Fitting an antibody to a bacterial zinc-finger protein

How does an antibody grip a surface where oily side chains sit among charged ones? Covering a phenylalanine is generally rewarding, but covering the arginine or glutamate beside it strips away water that something must replace. That was the problem posed by our target, a transcription factor zinc-finger domain-containing protein from Gammaproteobacteria, where the site spanned a helical stretch and nearby loops.

Here is the target: MQCPKCLSDMTVIDYQGIEIDRCSDCFGMFFDHLEKEDLKALEGADSIDIGDEFVGARFNEILDVPCPKCNVKMDHVLHKEPFEIKFESCPQCHGAYFDAGEFRDYMEEEIFDQFQDIVRHIE

And here are the starting antibody's variable domains: VH: QVQLQQWGAGLLKPSETLSLTCGVYGESVSSSHWSWVRQPPGKRLEWIGEILRSGDTIYHPSLKSRVTISLDMSKNQFSLNLTSVTAADTAVYFCARLALRLLLSFDPWGQGTLVTVSS VL: DIQMTQSPSFVSASVGDRVTITCRASQGIYRYLAWYQQKPGKAPKLVIYAASRLQSGVPSRFSGSGSGTEFTLTISSLQPEDFATYYCQHVYEVISFGQGTKLEIK

Predicted starting complex, target first:
Amino acid sequence: MQCPKCLSDMTVIDYQGIEIDRCSDCFGMFFDHLEKEDLKALEGADSIDIGDEFVGARFNEILDVPCPKCNVKMDHVLHKEPFEIKFESCPQCHGAYFDAGEFRDYMEEEIFDQFQDIVRHIE
Amino acid sequence: QVQLQQWGAGLLKPSETLSLTCGVYGESVSSSHWSWVRQPPGKRLEWIGEILRSGDTIYHPSLKSRVTISLDMSKNQFSLNLTSVTAADTAVYFCARLALRLLLSFDPWGQGTLVTVSS
Amino acid sequence: DIQMTQSPSFVSASVGDRVTITCRASQGIYRYLAWYQQKPGKAPKLVIYAASRLQSGVPSRFSGSGSGTEFTLTISSLQPEDFATYYCQHVYEVISFGQGTKLEIK
């Protein structure tokens, strides 16, 4: 499986029974099935989202990339209020791709409820 | 492959505006991130800033108040303006592609333009 | 901001020698490090990206290693055309270069 942004290989990470594909170079992450219930089980986002947020921000400018699983163009999800949340979502498999640092930010206490609600709406 | 060629005036007086242009060949300027890097005589390379494919910019904090980097989609070019120049701005200026597939390394580079600020 | 320190500042070596150049970051930068070769009057040329990946068209005698805070560029058998100044570069909030290592051929 290739990273949709930098084209490097992705490695599978098993985290609390959830499989995540992470790019070996830019450390962006693809969640094959990201559901509201799965987010409650994911603790220690820092242990899987290990990339640099400033590097991730530069990759964040790449849009309209193929889903690494389905090879269809992913949608850019953008919600600005009260906290800015942005990521790529596959319209076919509903997988989600996050640039380095994004997932770890959205799992913070202040942002988490908004993030969960966004994930429920794209299911 | 992709090539960069740059041009602009190389001799300036203090307080003038440095203006350089980089032409992009073999790739759309909208398909990548682009940067300006300078090298004062005998010194290290200094990153000035970049323009992202979205048009958003990131500038070195020490230059932020004087620097503008712009895209020109119709000419497939990007440019550097640096205002209120002094002798400290004397350097060779390079344009370069900030390559995403090379994990934000610079490749290719323009040929360089020596800019001298006279007294 | 992150400071990049290269060592040594100068290397004097003979054709066929192994040369190692070190770059240290003031904080961990994972693998966000590149190496460039610059000859007098020329633009830099990318040699190594992502700490250890060889750029297309660069001879296999060049290799890079390291992660975190310490990185090395190695030339396994020095050639006359390898005379140049070498710079490391990292990406964080700001993009920064090391001060350079000048490699002179005896």
């Amino acid at each position: 499986m290739q990273c949709p942004k930098c084209l490097s290989d992705m490695t599978v990470i098993d985290y609390q029974g959830i499989e995540i594909d992470r790019c070996s170079d830019c450390f962006g992450m693809f969640f094959d099935h990201l559901e509201k219930e799965d987010l409650k089980a994911l603790e220690g986002a820092d242990s899987i989202d290990i990339g640099d947020e400033f590097v991730g921000a530069r990759f964040n400018e790449i849009l309209d990339v193929p889903c690494p699983k389905c090879n269809v163009k992913m949608d850019h999800v953008l919600h600005k209020e009260p906290f800015e949340i942005k990521f790529e979502s596959c319209p076919q498999c509903h997988g989600a791709y996050f640039d380095a640092g994004e997932f770890r930010d959205y799992m913070e206490e202040e942002i988490f409820d908004q993030f969960q609600d966004i994930v429920r709406h794209i299911e | 492959q992709v090539q960069l060629q740059q041009w602009g005036a190389g001799l300036l007086k203090p307080s003038e505006t440095l203006s350089l242009t980089c032409g992009v060949y073999g790739e759309s300027v909208s398909s990548s991130h682009w940067s300006w890097v300078r090298q004062p005589p005998g010194k290290r390379l200094e990153w000035i800033g970049e323009i992202l494919r979205s048009g958003d910019t990131i500038y070195h904090p020490s230059l932020k108040s004087r620097v503008t980097i712009s895209l020109d989609m119709s000419k497939n070019q990007f440019s550097l303006n640096l205002t209120s120049v002094t002798a400290a701005d004397t350097a060779v200026y390079f344009c370069a592609r900030l390559a995403l597939r090379l994990l934000l390394s610079f490749d290719p580079w323009g040929q360089g333009t020596l800019v001298t600020v006279s007294s | 901001d992150i400071q990049m320190t290269q060592s040594p500042s100068f290397v004097s070596a003979s054709v066929g020698d192994r040369v190692t150049i070190t770059c240290r970051a003031s904080q961990g930068i994972y693998r966000y490090l590149a190496w460039y070769q610059q000859k007098p009057g020329k633009a830099p040329k990318l040699v190594i990206y992502a700490a250890s990946r060889l750029q297309s068209g660069v001879p296999s005698r060049f290799s890079g290693s390291g992660s975190g805070t310490e990185f090395t560029l190695t030339i396994s058998s020095l050639q006359p055309e390898d005379f140049a100044t070498y710079y490391c570069q990292h990406v964080y909030e700001v993009i920064s270069f090391g001060q350079g290592t000048k490699l002179e051929i005896k």

Nothing was measured in a laboratory: the structures were predicted, and each effect was judged by computation. Numbering runs sequentially along each chain, not by an antibody scheme. I'll label antibody residues heavy or light.

At the start, heavy Glu50 formed a salt bridge with target Arg58, leucines from the third heavy loop lay against target Phe59, and the light chain reached target Asp25, Phe27 and Phe54, among others.

The first candidate put tyrosine in place of heavy Leu52, which rested against target Glu61 from the second heavy loop. The modelled interface improved, and this became the current lead. Tyrosine touched target Arg58 as well as Glu61, and its broad, partly polar ring may have suited those charged neighbors. Contacts also shifted elsewhere, so the cause was uncertain.

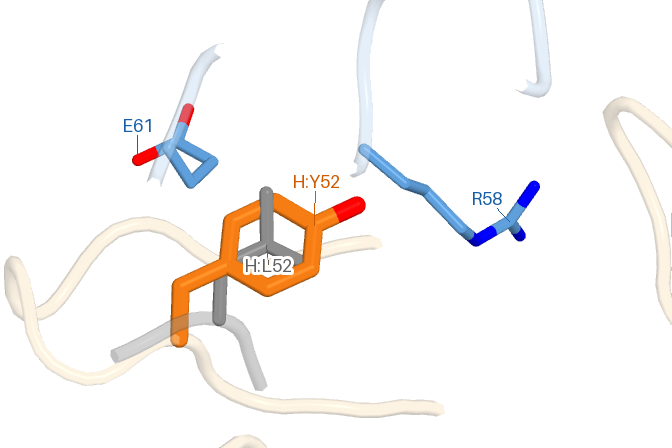
Tyrosine in place of heavy Leu52 beside target Arg58 and Glu61, with the old side chain gray, the new one orange and target residues blue. In every panel, a dashed line is a polar contact in that particular model; some don't hold up in repeat predictions, and the text doesn't count them.

Next came arginine in place of heavy Tyr52, which touched target Arg58 and Glu61, together with phenylalanine in place of light Tyr30, which touched target Phe27. Predicted binding was about the same, and the lead stood. Arginine kept the Glu61 contact but brought positive charge near target Arg58, while phenylalanine met target Phe27 and Asp52. The mutations might have been individually neutral or might have cancelled.

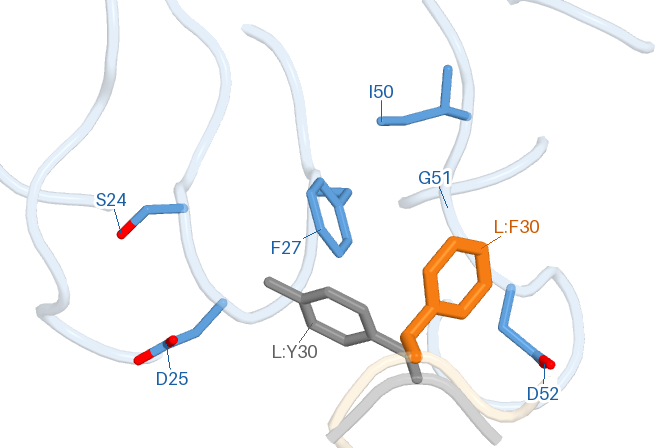
Phenylalanine in place of light Tyr30, near target Asp25, Phe27 and Asp52.

Another pair put isoleucine in place of heavy Leu100, which lay against target Phe59 and Ile62, and leucine in place of light Tyr92. That tyrosine, in the third light loop, touched target Asp52 and Phe54 and hydrogen-bonded through its backbone to target Arg58. This candidate was predicted to bind worse and was dropped. Isoleucine retained only Ile62 and leucine only Asp52, although light Val91 gained a backbone bond to Arg58. Either mutation could have been responsible.

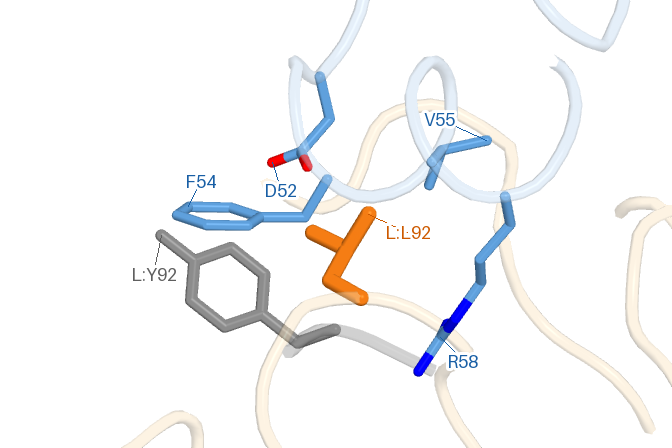
Leucine in place of light Tyr92, with target Asp52, Phe54, Val55 and Arg58.

Then came aspartate in place of light Tyr92, the same ring lying against target Asp52 and Phe54. The modelled interaction got stronger, and the mutation was kept. Aspartate gave up both ring contacts while preserving the backbone bond to target Arg58. The ring was apparently dispensable, though the contacts did not explain the gain.

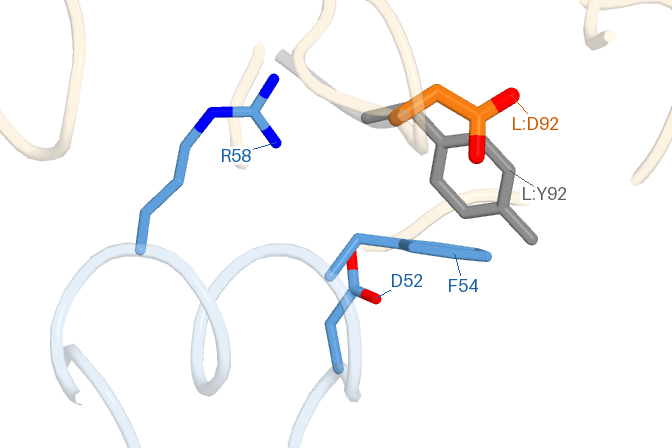
Aspartate in place of light Tyr92, with target Asp52, Phe54 and Arg58.

On that lead, proline went in place of heavy Leu100, the neighbor of target Phe59 and Ile62. By the model, this candidate was far less likely to bind, and it was discarded. No reliable arrangement of the complex emerged. Proline restricts the backbone, so it may have distorted the third heavy loop in this sequence.

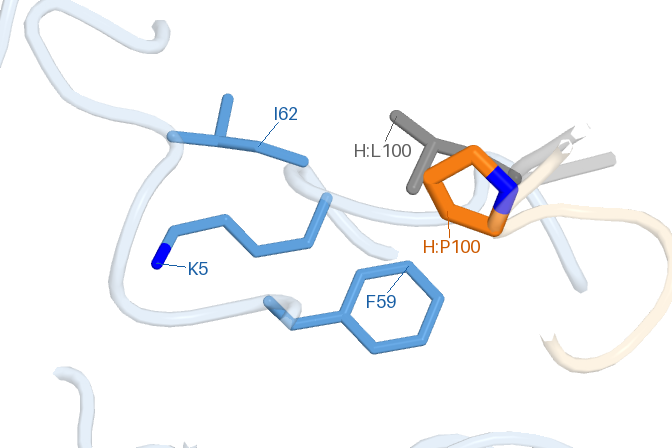
Proline in place of heavy Leu100, laid onto the earlier pose beside target Lys5, Phe59 and Ile62.

The next candidate had glycine in place of light Ile29, a residue of the first light loop with no consistent target contact. The modelled interface deteriorated, so isoleucine stayed. Glycine just grazed target Asp52, and heavy Leu104 lost contact with target Phe59. Perhaps the isoleucine supported its loop from within, which flexible glycine could not do.

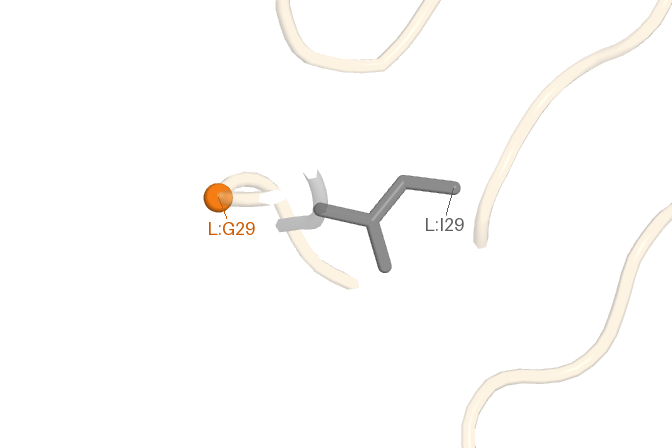
Glycine in place of light Ile29, with no target residue close enough to draw.

What about glutamate in place of heavy Leu103, which leaned on target Asp25? It was computed to be strongly unfavorable and was left behind. The model found no convincing way to seat the antibody. Repulsion between the new carboxylate and Asp25 was a plausible reason.

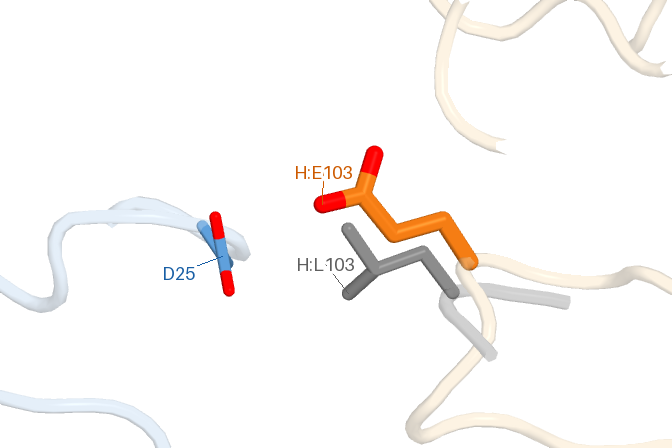
Glutamate in place of heavy Leu103, overlaid on the earlier pose beside target Asp25.

Another candidate combined proline in place of heavy Leu100, still against target Phe59 and Ile62, with serine in place of light Asp92, whose backbone bonded to target Arg58. It was predicted to bind better, and both mutations entered the current lead. The new residues preserved those contacts. Meanwhile, heavy Arg53 gained a salt bridge to target Asp64, and heavy Leu103 reached target Cys26 and Phe59.

Notice that this proline had fared very badly alongside light Asp92. Serine therefore mattered when proline was present, perhaps because removing a charge let the antibody settle differently. Serine was never tried alone, so we cannot say whether proline added anything.

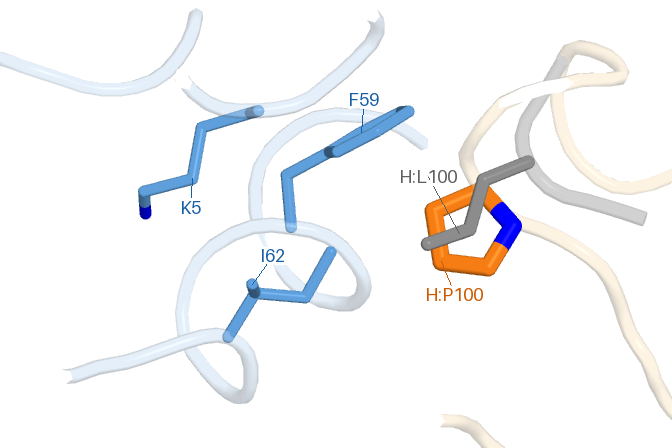
Proline in place of heavy Leu100, with target Lys5, Phe59 and Ile62.

Then asparagine went in place of heavy Asp56, whose negative charge sat close to that of target Glu61. The modelled interaction got much weaker, and aspartate was retained. There was no trustworthy pose to inspect. Relieving an apparent repulsion would ordinarily seem helpful, and the contacts left this result unexplained.

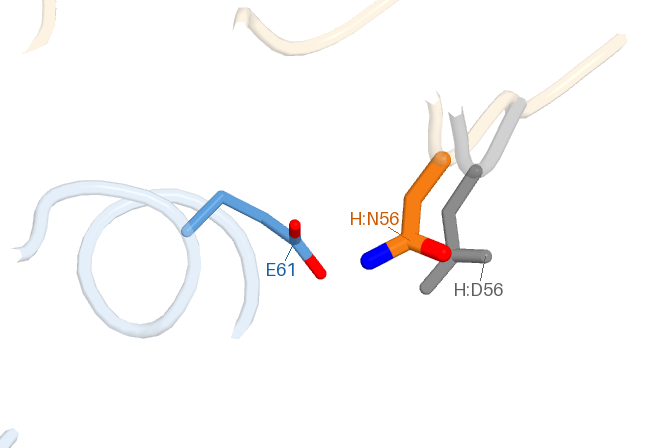
Asparagine in place of heavy Asp56, superimposed on the earlier pose near target Glu61.

Valine was tried in place of light Ser92, which offered its backbone to target Arg58. Predicted binding worsened, and serine stayed. Valine only brushed target Asp52 and Val55, and the backbone bond disappeared, although light Val91 and Ile95 gained contacts with Arg58. The candidate with leucine here had lost that bond too, suggesting that branched, oily side chains shifted this stretch of backbone.

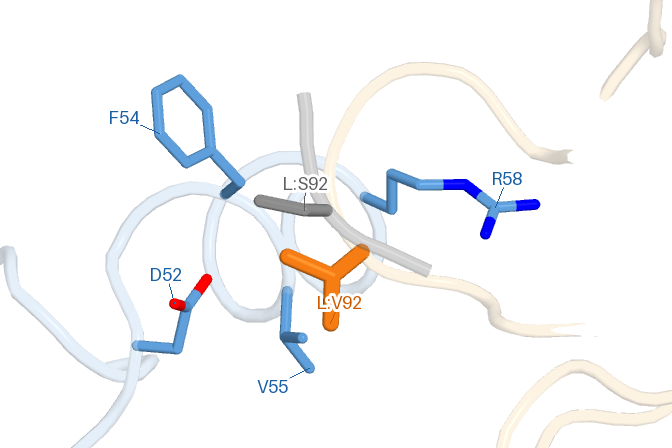
Valine in place of light Ser92, among target Asp52, Phe54, Val55 and Arg58.

Next was serine in place of heavy Glu50, the salt-bridge partner of target Arg58. The modelled interface deteriorated sharply, and the lead was unchanged. Serine made no lasting contact with the target. Short and neutral, it probably left the arginine's charge poorly compensated within the interface.

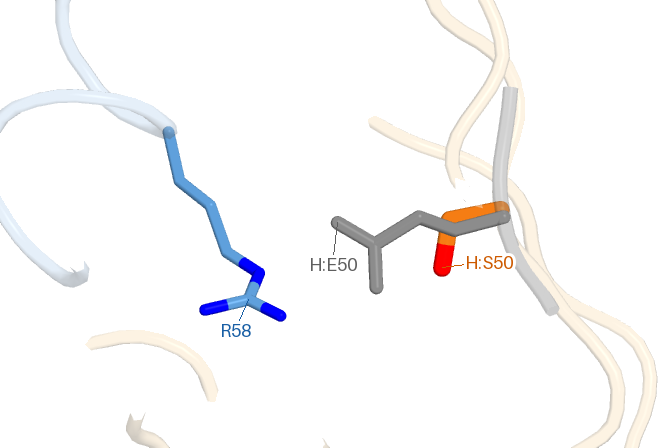
Serine in place of heavy Glu50, with target Arg58.

A further candidate put methionine in place of heavy Leu104, which nestled against target Val55, Arg58 and Phe59, and tryptophan in place of light Ile95, which scarcely reached Arg58. The pair was computed to be highly unfavorable, and neither was kept. Methionine added target Phe54 to the old contacts and tryptophan pressed on Arg58, but the antibody sat in a different pose. Extra bulk may have displaced it, though the blame could not be divided.

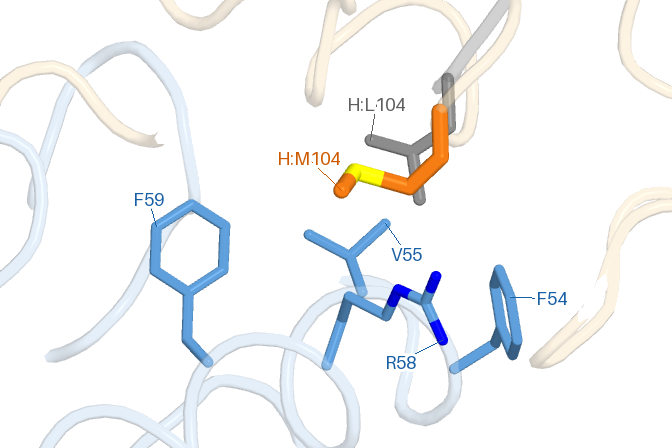
Methionine in place of heavy Leu104, with the old antibody laid onto the new pose near target Phe54, Val55, Arg58 and Phe59.

Phenylalanine then went in place of heavy Leu103, which by now touched target Asp25, Cys26 and Phe59. The model made this candidate less likely to bind, so leucine remained. The ring kept only Asp25, and light Tyr32 lost its hydrogen bond to that residue's backbone. Although the first light loop gained other contacts, the larger side chain may have disturbed the local fit.

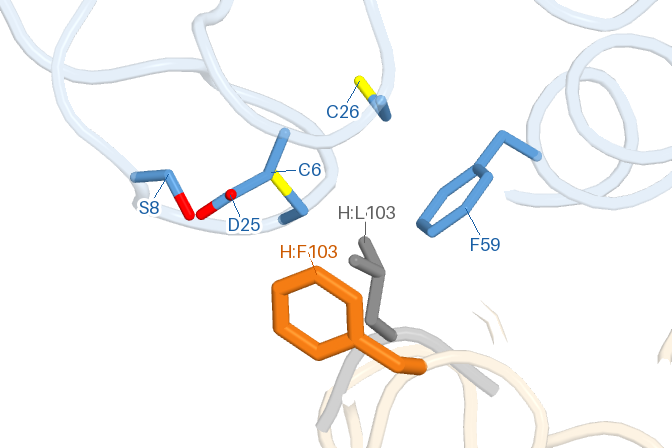
Phenylalanine in place of heavy Leu103, near target Cys6, Asp25, Cys26 and Phe59.

The following candidate carried phenylalanine in place of light Tyr32, which touched target Val55 and bonded to the backbone of target Asp25. The modelled interaction weakened, and the mutation was set aside. Phenylalanine lay against target Asp25, Cys26 and Val55 without the hydrogen bond. Since the two residues differ only by a hydroxyl, losing that bond was the likely cost.

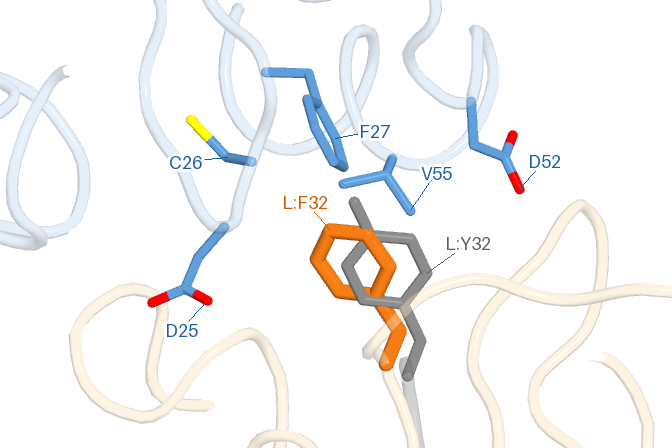
Phenylalanine in place of light Tyr32, near target Asp25, Cys26 and Val55.

In the first heavy loop, phenylalanine went in place of heavy His33, which touched target Glu61 and bonded to the backbone of target Arg58. This was computed to be favorable and became the current lead. The hydrogen bond was gone, but the ring rested against target Arg58, Glu61 and Ile62. Long charged side chains have hydrocarbon stems, and covering those along with the isoleucine plausibly outweighed the loss.

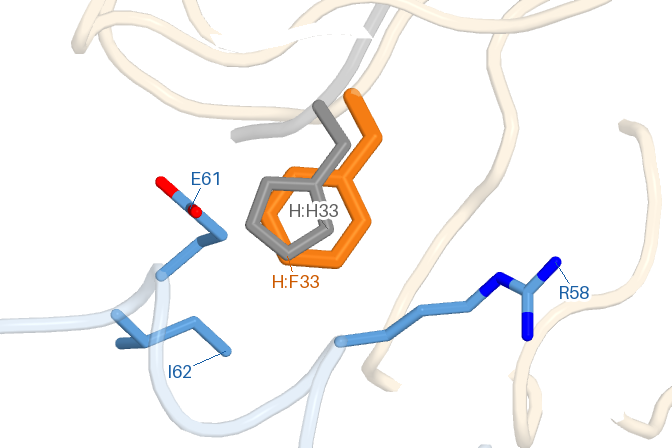
Phenylalanine in place of heavy His33, with target Arg58, Glu61 and Ile62.

Arginine was then tried in place of heavy Leu104, seated against target Val55, Arg58 and Phe59. The candidate was predicted to bind far worse and was rejected. It yielded no dependable pose, probably because a positive charge suited neither the oily patch nor the neighboring target arginine.

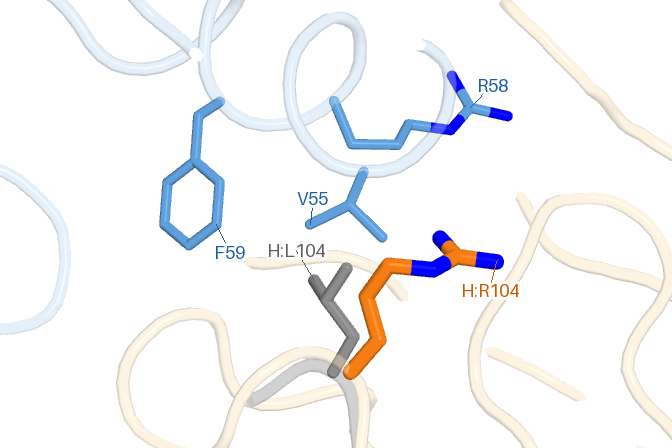
Arginine in place of heavy Leu104, with target Val55, Arg58 and Phe59.

Another candidate had isoleucine in place of heavy Tyr52, which in this lead touched only target Glu61. The modelled interface deteriorated greatly, and tyrosine stayed. Isoleucine still met Glu61, but heavy Ser54 lost its hydrogen bond to that residue. Branching close to the backbone may have reshaped the second heavy loop.

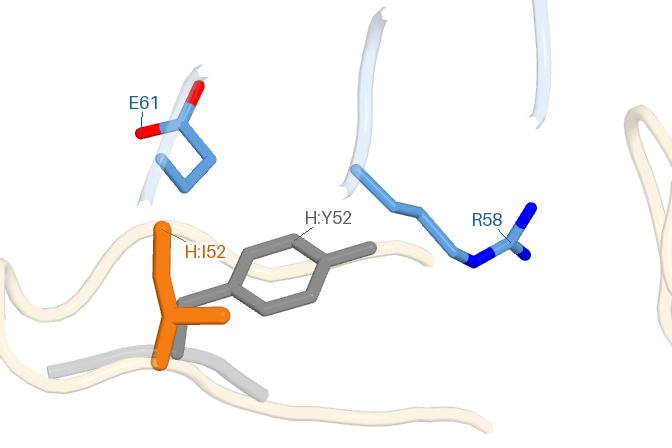
Isoleucine in place of heavy Tyr52, with target Arg58 and Glu61.

The best design overall thus carried phenylalanine in place of heavy His33, tyrosine in place of heavy Leu52, proline in place of heavy Leu100 and serine in place of light Tyr92. It was predicted to bind far better than the start, with a confidently modelled interface.

Here is its sequence: VH: QVQLQQWGAGLLKPSETLSLTCGVYGESVSSSFWSWVRQPPGKRLEWIGEIYRSGDTIYHPSLKSRVTISLDMSKNQFSLNLTSVTAADTAVYFCARLAPRLLLSFDPWGQGTLVTVSS VL: DIQMTQSPSFVSASVGDRVTITCRASQGIYRYLAWYQQKPGKAPKLVIYAASRLQSGVPSRFSGSGSGTEFTLTISSLQPEDFATYYCQHVSEVISFGQGTKLEIK

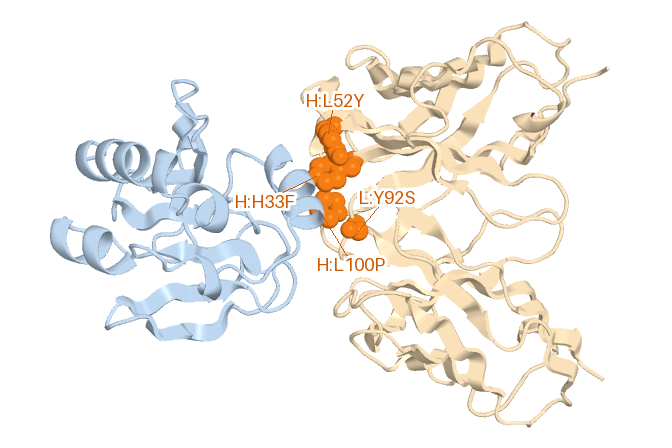
The whole final complex, with the target pale blue, the antibody pale orange and the side chains that differ from the start as orange spheres.

So what did this target want? Around target Arg58, the predictions favored a countercharge from heavy Glu50, backbone hydrogen bonds from light Ser92 and Glu93, and nonpolar cover from heavy Phe33 and Leu104. Near target Glu61, they favored tyrosine at heavy position 52, with heavy Ser54 supplying a hydrogen bond and heavy Asp56 retained despite its charge. At target Asp25, they preferred heavy Leu103 and the hydroxyl of light Tyr32. A small polar residue suited light position 92, and heavy Pro100 was favored only in company with serine there.

The predictions argued against acid or an aromatic ring at heavy position 103, positive charge at heavy 104, isoleucine at heavy 52, branched oily residues at light 92 and glycine at light 29. They also disfavored the bulkier pairing at heavy 104 and light 95, where the new side chains touched more of the target yet the modelled interaction was much weaker.